The target is a portion of a Bacillus response regulator aspartate phosphatase. The site is a helical surface toward the C-terminal end of that sequence, and the binder is a 124-residue nanobody (VHH).

Target sequence: MGETLRAEELINRGINVSKEIDNKEYLHRFLILEQMNKLSNTNELEKVVIEGIQYFEQNNLLDAVYEYTEKLAIRFHEENNYRKASEYFYQSTVSQKKSMEKGALK

Starting nanobody: QVQLQESGGGLVQAGGSLRLSCATSTHTSSIFAVAWFRQAPGKEREFVAVLVWDVGHTDYANSVKNRFTISRDNAKNTVYLQMNSLKPEDTAVYYCAALVGRPGYTPRIGYINWGQGTQVTVSS

This is the structural model for those sequences.
């Protein structure tokens, strides 16, 4: 209980700092974390994740795409929404493979 | 690593039927679900059907509901996709994928492995 309130405070500070320094990657990460900490329903989390991964893909942040789509897919799986779970696990796998291919080319 | 092999594709007339098979080479205790995806030339890969291993629940894309049935044969470690009332728009390469890991484990284990695909062509 107290741990949840402390996490909320840290997340809110992260959002504010991200806006102040105009760091959109971190802003999206903190907005997603906020939804996960609130125990929001999966559809509300999905909306915020979709906005985040749109930014992450445009900026070639493939590790973030795979991380958050995987977390979303697990939530849908646990809720027996197996269609959406499968779709997001697919997206996560594609992003992970692309990230590994870029690392290999270095 | 889970290895998958699709088979059963071919050429069929509209209204016909085919049954695709997805043979797995791994321990069944590591599989959460098996899903079928398909990709037509020039189109994005799309979800077709999923079977959840432990509980046997199934789900389908709206475009294939009531025409396609996903099932498994526990004795052969094989998942099937029965495709009835086929239409030309079902023409695609069909892929099976396995989601591996266990419910309740850390997320680092849940991933999908793809097979090589099998071509389904439905003539009008």
């Amino acid at each position: 209980m107290g741990e949840t309130l402390r996490a909320e405070e840290l997340i809110n500070r992260g959002i504010n700092v991200s806006k102040e320094i105009d760091n959109k990657e971190y802003l999206h990460r903190f907005l997603i974390l906020e939804q996960m900490n609130k125990l929001s329903n999966t559809n509300e989390l999905e909306k915020v994740v979709i906005e985040g991964i749109q930014y992450f893909e445009q900026n070639n942040l493939l590790d973030a795409v795979y991380e958050y789509t995987e977390k979303l897919a697990i939530r849908f799986h646990e809720e027996n929404n197996y269609r959406k779970a499968s779709e997001y696990f697919y997206q996560s796998t594609v992003s992970q493979k692309k990230s590994m291919e870029k690392g290999a080319l270095k | 690593q889970v290895q998958l092999q699709e088979s059963g594709g071919g050429l069929v007339q509209a209204g016909g039927s085919l049954r695709l098979s997805c043979a797995t080479s791994t321990h069944t205790s590591s599989i959460f679900a098996v899903a079928w995806f398909r990709q037509a030339p020039g189109k994005e890969r799309e979800f077709v059907a999923v079977l959840v291993w432990d509980v046997g629940h199934t789900d389908y894309a709206n475009s294939v509901k009531n025409r396609f049935t996903i099932s498994r044969d526990n004795a052969k470690n094989t998942v099937y996709l029965q495709m009835n009332s086929l239409k030309p728009e079902d023409t695609a390469v069909y892929y099976c994928a396995a989601l591996v890991g266990r419910p309740g484990y850390t997320p680092r284990i849940g991933y999908i492995n793809w097979g090589q695909g099998t071509q389904v062509t439905v003539s009008s």

All structures and binding outcomes here are computed from modeled interfaces, and none is measured. Numbering is sequential along each chain, with no antibody scheme, and residues belong to the binder unless marked as the target's.

Initially, framework residues Phe37, Arg45 and Trp114 lie against target Tyr90, while Phe47 covers target Arg83, Ser86 and Glu87. CDR2 meets target Tyr82 and Arg83, and CDR3 meets target Phe89. Each mutant is built on and compared with the best design so far, called the reference.

If the binder is given p.Val52Ile, p.Val55Ile and p.Leu99Ile, it is predicted to bind far worse. In the reference, CDR2's Val52 rests on target Tyr82, Val55 grazes that ring, and CDR3's Leu99 meets target Phe89. The mutant has no reliable pose, so crowding from the extra carbons near the tyrosine is only a guess.

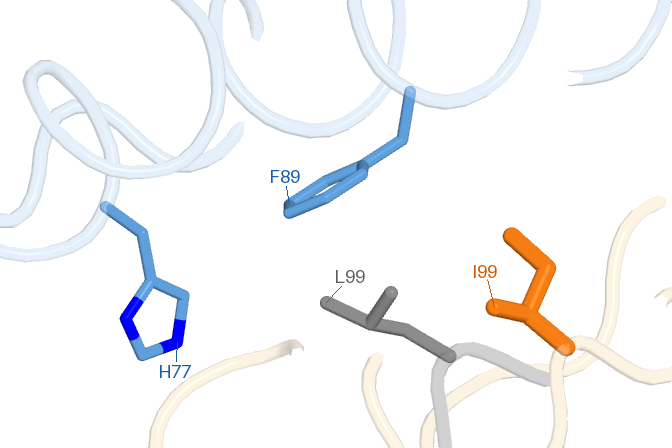
The p.Leu99Ile change beside target His77 and Phe89, with the old side chain gray, the new one orange and target residues blue, as in all close-ups. Here and below, any dashes link polar atoms that lie close in one sampled model; some don't hold up in repeat predictions, and the text doesn't count them.

Combining p.Val50Met, p.Leu99Val and p.Pro107Gly appears to impair predicted binding. This lengthens a CDR2 side chain on target Tyr82, shortens the one on target Phe89, and removes a CDR3 proline that brushes target Ile74. Glycine may loosen the loop, but the model cannot place this mutant with confidence.

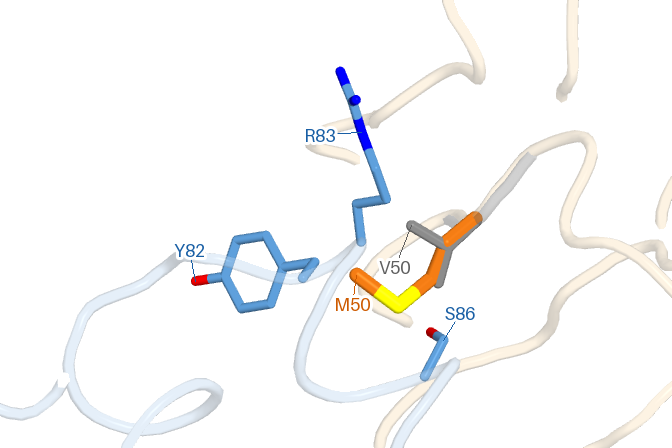
The p.Val50Met change overlaid on the reference pose, with target Tyr82, Arg83 and Ser86.

Predicted binding by the p.Val52Leu and p.Ile112Val mutant trails the reference by a wide margin. Val52 sits on target Tyr82 and CDR3's Ile112 on target Phe89, and no dependable pose emerges once they change. Both swaps stay hydrophobic, which suggests that shape matters too.

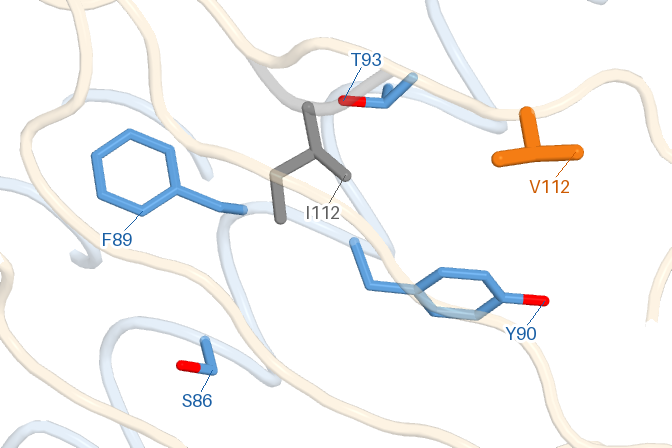
The p.Ile112Val change overlaid on the reference pose, with target Ser86, Phe89, Tyr90 and Thr93.

The binder bearing p.Ala35Val, p.Val52Leu and p.Pro107Ile is expected to stick far less well than the reference. Ala35 in CDR1 and Pro107 only skim target Ser86 and Ile74, respectively. The new contacts are uncertain, but this is another loss involving a larger residue at position 52, hinting at limited room beside target Tyr82.

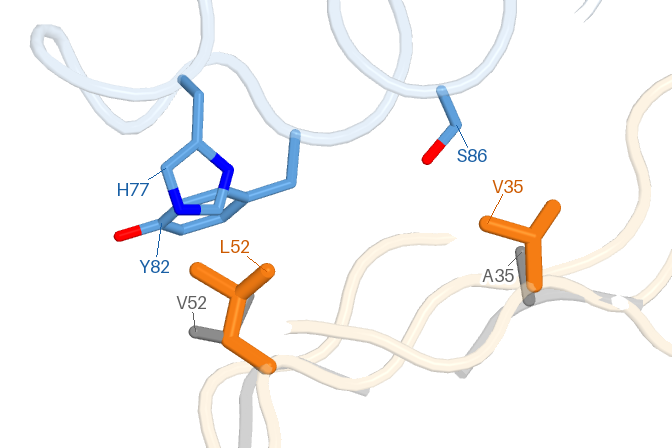
The p.Val52Leu and p.Ala35Val changes overlaid on the reference pose, with target His77, Tyr82 and Ser86.

With p.Phe32Ile, p.Gly110Lys and p.Ile112Thr, the binder is predicted to bind worse. CDR1's Phe32 lightly touches target His77, and CDR3's Gly110 lies just within reach of target Glu70 and Phe89. Lysine could in principle pair with that glutamate, but there is no trustworthy pose to show it. Threonine, meanwhile, offers target Phe89 less nonpolar surface than Ile112 does.

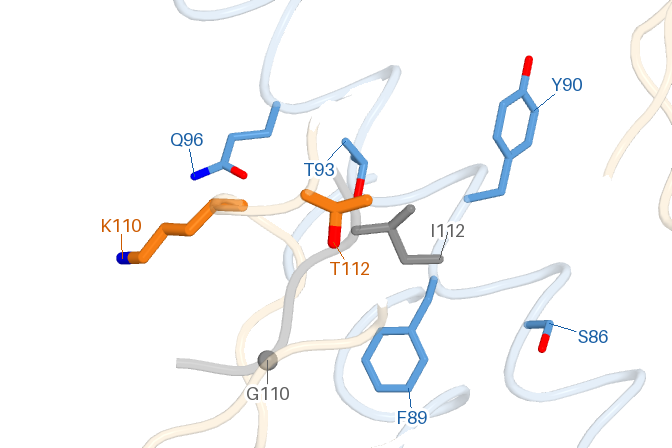
The p.Gly110Lys and p.Ile112Thr changes overlaid on the reference pose, with target Ser86, Phe89, Tyr90, Thr93 and Gln96.

Together, p.His57Tyr, p.Leu99Tyr and p.Ile112Ser appear to impair modeled binding severely. CDR2's His57 leans on target Tyr82, and the other two flank target Phe89. The mutant's placement is unresolved, though trading two aliphatic contacts for a bulky ring and a small polar group plausibly spoils the fit.

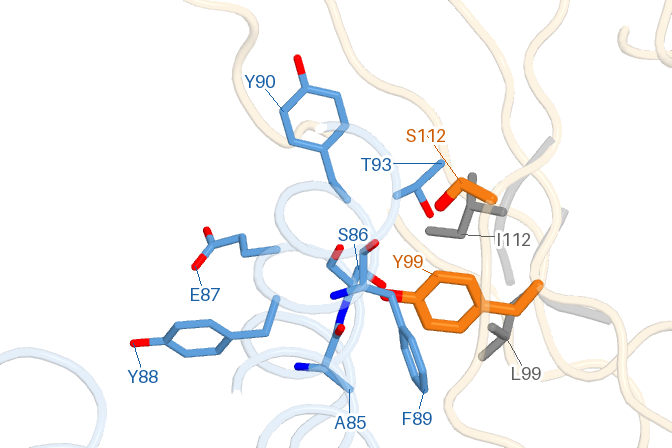
The p.Leu99Tyr and p.Ile112Ser changes overlaid on the reference pose, with target residues including Ser86, Phe89 and Tyr90.

Computed binding by the p.Ile31Lys, p.Ala33Met and p.Asp59Gly mutant surpasses that of the reference. In CDR1, Met33 reaches target His77, where alanine had no steady contact, and its flexible chain seems suited to lying along a ring. Position 31 stays clear of the target, while CDR2's position 59 gives up target Arg83. The pose shifts: His57 gains a hydrogen bond to target Tyr82, Thr106 meets target Ile74, and Phe37 leaves target Ser86. No single change can take the credit, and all three carry into the new reference.

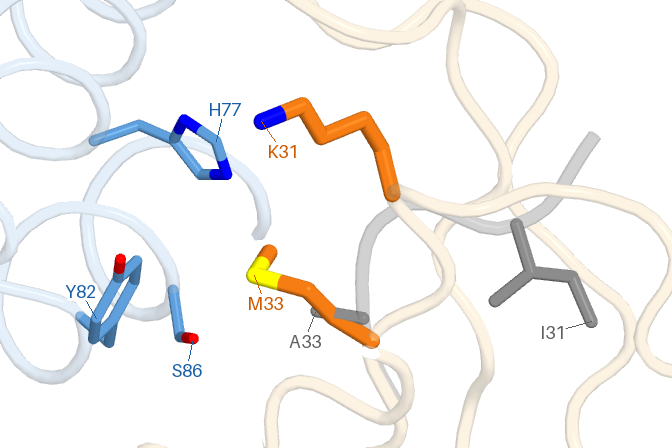
The p.Ala33Met and p.Ile31Lys changes, with target His77, Tyr82 and Ser86.

The binder carrying p.Val52Leu, p.Pro107Tyr and p.Tyr111Phe is predicted to hold the target much more weakly than the reference. Pro107 now rests against target Phe89, and CDR3's Tyr111 brushes target Phe89 and Thr93. No convincing pose results. A tyrosine may be awkward in the proline's place, but leucine at 52 is again a suspect.

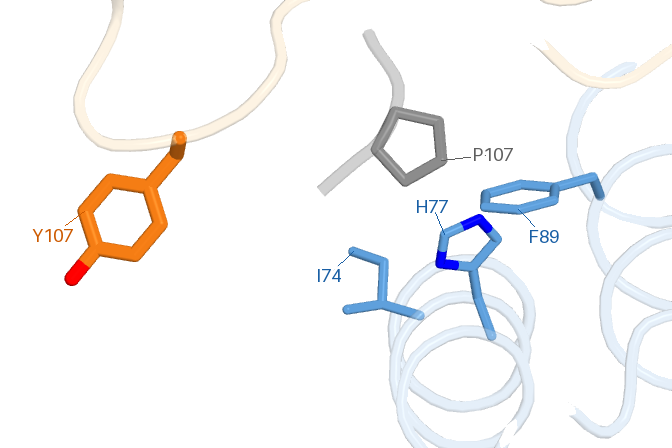
The p.Pro107Tyr change overlaid on the reference pose, with target Ile74, His77 and Phe89.

Given p.Gly101Val and p.Arg108Leu, the binder is predicted to bind better. Neither CDR3 position had a steady contact before. Now Val101 sits against target Phe89 and Leu108 against target Ile74, which Thr106 releases. Burying aliphatic side chains on this nonpolar patch is a reasonable explanation, although their shares cannot be separated. Both changes join the reference.

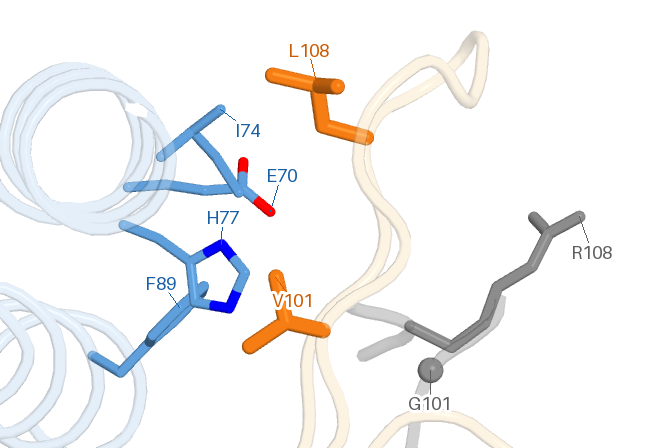
The p.Arg108Leu and p.Gly101Val changes, with the old binder overlaid on the new pose, beside target Glu70, Ile74, His77 and Phe89.

Introducing p.His57Phe, p.Thr58Ile and p.Pro103Gln appears to cut predicted binding sharply. His57 contacts target Tyr82, its neighbor Thr58 grazes it, and CDR3's Pro103 has no lasting contact. The CDR2 changes remove polar groups, including the histidine seen hydrogen bonding earlier. That could matter, but the mutant's pose is too uncertain to tell.

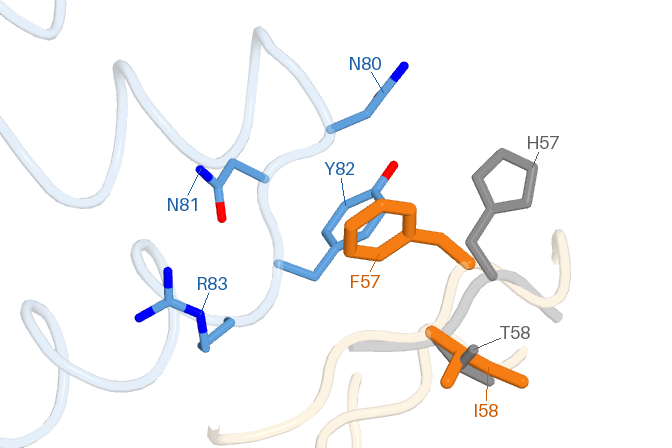
The p.His57Phe and p.Thr58Ile changes overlaid on the reference pose, with target Asn80, Asn81, Tyr82 and Arg83.

Modeled binding by the p.Gly59Ser, p.Leu99Ile and p.Val101Thr mutant falls far behind the reference. Ser59 only brushes target Arg83, as glycine does. Ile99 adds target Phe89 to the target Ser86 contact that leucine makes in this reference, and Thr101 keeps target Phe89 while adding target His77. These contacts don't explain the loss. One possibility is the cost of burying threonine's hydroxyl where valine has a methyl.

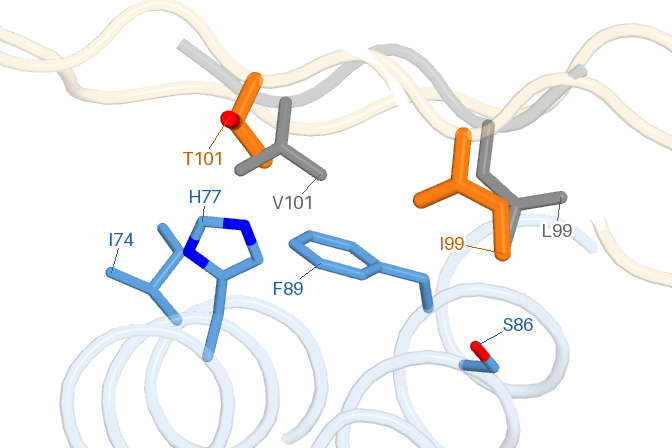
The p.Leu99Ile and p.Val101Thr changes, with target Ile74, His77, Ser86 and Phe89.

The binder bearing p.Leu99Ile, p.Arg102Lys and p.Ile109Pro, all in CDR3, is predicted to stick better than the reference. Ile99 again spans target Ser86 and Phe89. Lys102 just reaches target Ile74, where arginine had no stable contact, and Pro109 loses isoleucine's faint touch on target Glu70. Val101 takes over target Ile74 from Leu108, perhaps because proline reshapes the loop. All three are kept in the new reference. Since p.Leu99Ile appears in both losses and a gain, its companions evidently matter.

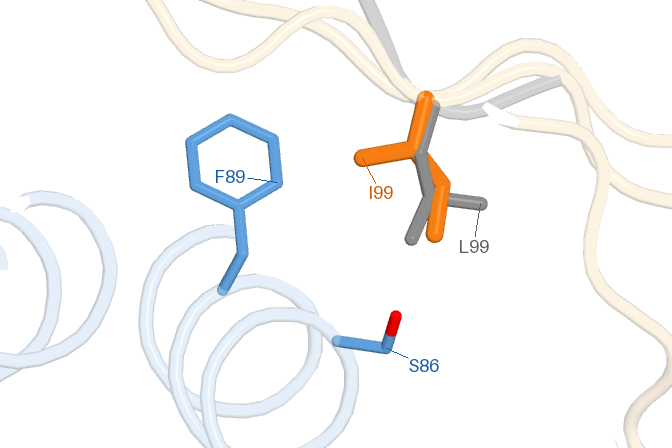
The p.Leu99Ile change, with target Ser86 and Phe89.

If given p.Val52Ile, p.Lys102Phe and p.Ile112Val, the binder is expected to bind far worse. It adopts a different pose altogether. Ile52 leaves target Tyr82 for target Ile21 and Tyr26, and Phe102 moves from near target Ile74 to target Arg29, Asp63 and Glu67. Val112 holds nothing steadily, whereas Ile112 covers target Phe89, Tyr90 and Thr93. The new contacts apparently fail to make up for the original site.

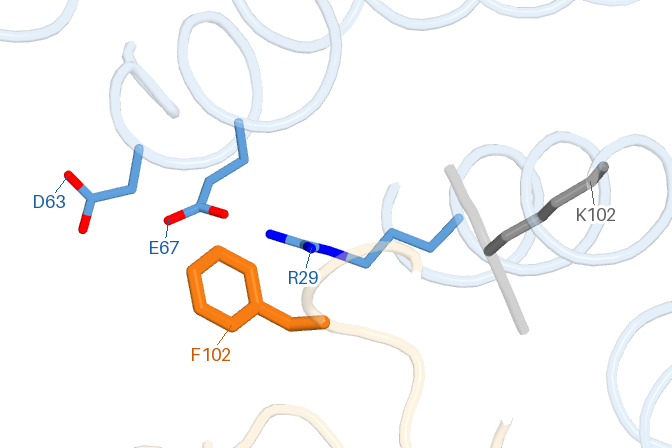
The p.Lys102Phe change, with the old binder overlaid on the new pose, beside target Arg29, Asp63 and Glu67.

The combination of p.Val50Ile, p.Ile99Ala and p.Val100Leu appears to weaken computed binding greatly. Val50 rests on target Tyr82, Ile99 on target Ser86 and Phe89, and CDR3's Val100 skims that phenylalanine. With no firm pose to inspect, I can only infer that alanine leaves a gap or that the larger residues fit poorly.

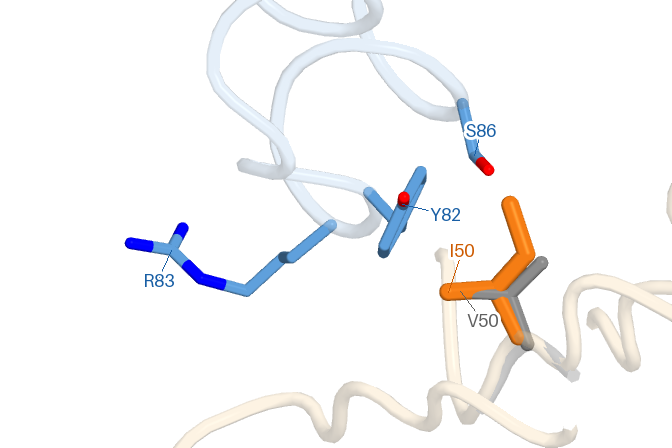
The p.Val50Ile change overlaid on the reference pose, with target Tyr82, Arg83 and Ser86.

Predicted binding by the p.Met33His, p.Tyr111Arg and p.Ile112Pro mutant lags far behind the reference. Met33 by now bridges target His77 and Tyr82, while Tyr111 has only a glancing contact with target Phe89. Histidine is less pliable than methionine, and proline constrains the backbone while giving up Ile112's reach. Either could hurt, but the model settles on no clear pose.

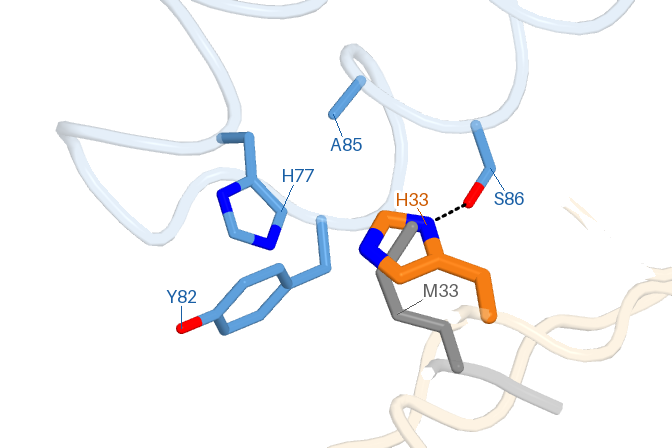
The p.Met33His change, with target His77, Tyr82, Ala85 and Ser86.

The binder with p.Met33Gly, p.Val50Leu and p.Tyr111Trp is expected to stick much less well than the reference. Glycine removes the side chain spanning target His77 and Tyr82, while leucine and tryptophan add bulk near target Tyr82 and Phe89, respectively. The docking is unreliable, so it is unclear whether a gap or crowding is responsible.

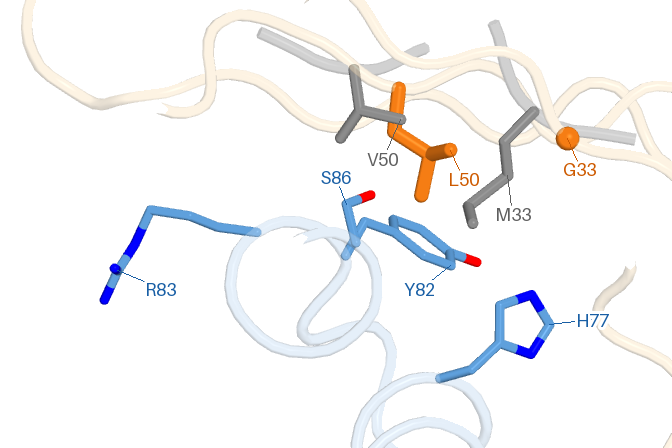
The p.Val50Leu and p.Met33Gly changes, with target His77, Tyr82, Arg83 and Ser86.

Given p.Met33Ala, p.Gly110Val and p.Tyr111Asp, the binder is predicted to bind far worse. Restoring alanine presumably forfeits Met33's ring contacts. Gly110 and Tyr111 both border target Phe89, and Gly110 also borders target Glu70, so valine may strain the loop and aspartate may meet an unwelcoming surface. No credible pose is available to check this.

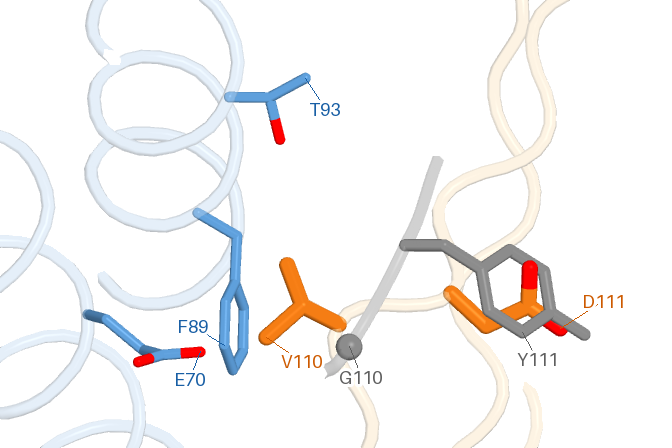
The p.Gly110Val and p.Tyr111Asp changes, with target Glu70, Phe89 and Thr93.

Making p.Val50Lys, p.His57Leu and p.Val100Pro appears to damage predicted binding badly. Two contacts with target Tyr82 are altered at once, one by a long charged chain and the other by losing its ring, and proline enters CDR3 at the edge of target Phe89. The mutant cannot be positioned confidently, so the cause remains open.

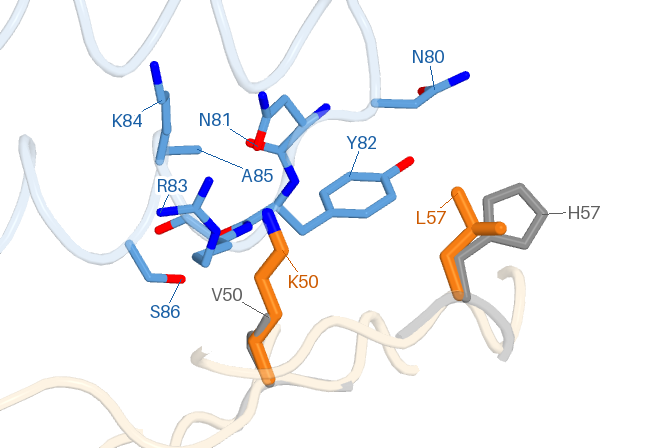
The p.Val50Lys and p.His57Leu changes overlaid on the reference pose, with target residues including Asn81, Tyr82 and Arg83.

The best design overall is the standing reference, carrying p.Ile31Lys, p.Ala33Met, p.Asp59Gly, p.Leu99Ile, p.Gly101Val, p.Arg102Lys, p.Arg108Leu and p.Ile109Pro. It is predicted to bind far better than the starting nanobody, with moderate confidence in its interface.

Final sequence: QVQLQESGGGLVQAGGSLRLSCATSTHTSSKFMVAWFRQAPGKEREFVAVLVWDVGHTGYANSVKNRFTISRDNAKNTVYLQMNSLKPEDTAVYYCAAIVVKPGYTPLPGYINWGQGTQVTVSS

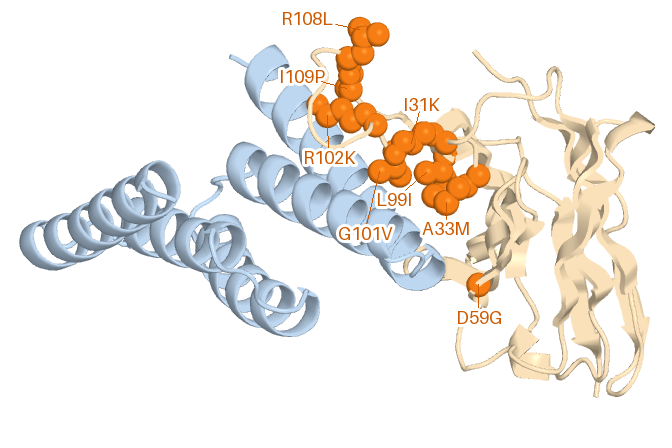
The whole final complex, with the target pale blue, the binder pale orange and side chains that differ from the start as orange spheres.

For this target, the predictions favor closely fitted, mostly nonpolar side chains around its exposed rings. Target Tyr82 is held by compact Val50 and Val52, the polar ring of His57, and flexible Met33, which also reaches target His77. Target Phe89 is covered by branched aliphatic residues: Ile99, Val101, which extends to target Ile74 and His77, and Ile112, which extends to target Tyr90 and Thr93. The framework completes the interface, with Phe37, Arg45 and Trp114 on target Tyr90 and Phe47 across target Arg83, Ser86 and Glu87. Those framework residues were never varied.

The predictions argue against enlarging positions 50 or 52, replacing His57 or Met33, shrinking 99 or 112, and making 101 polar. Because every mutant combines changes, these are trends and not isolated effects. The predicted gains all come with established contacts around target Tyr82 left in place, and with new hydrophobic contacts from CDR1 or CDR3 to target Ile74, His77 and Phe89.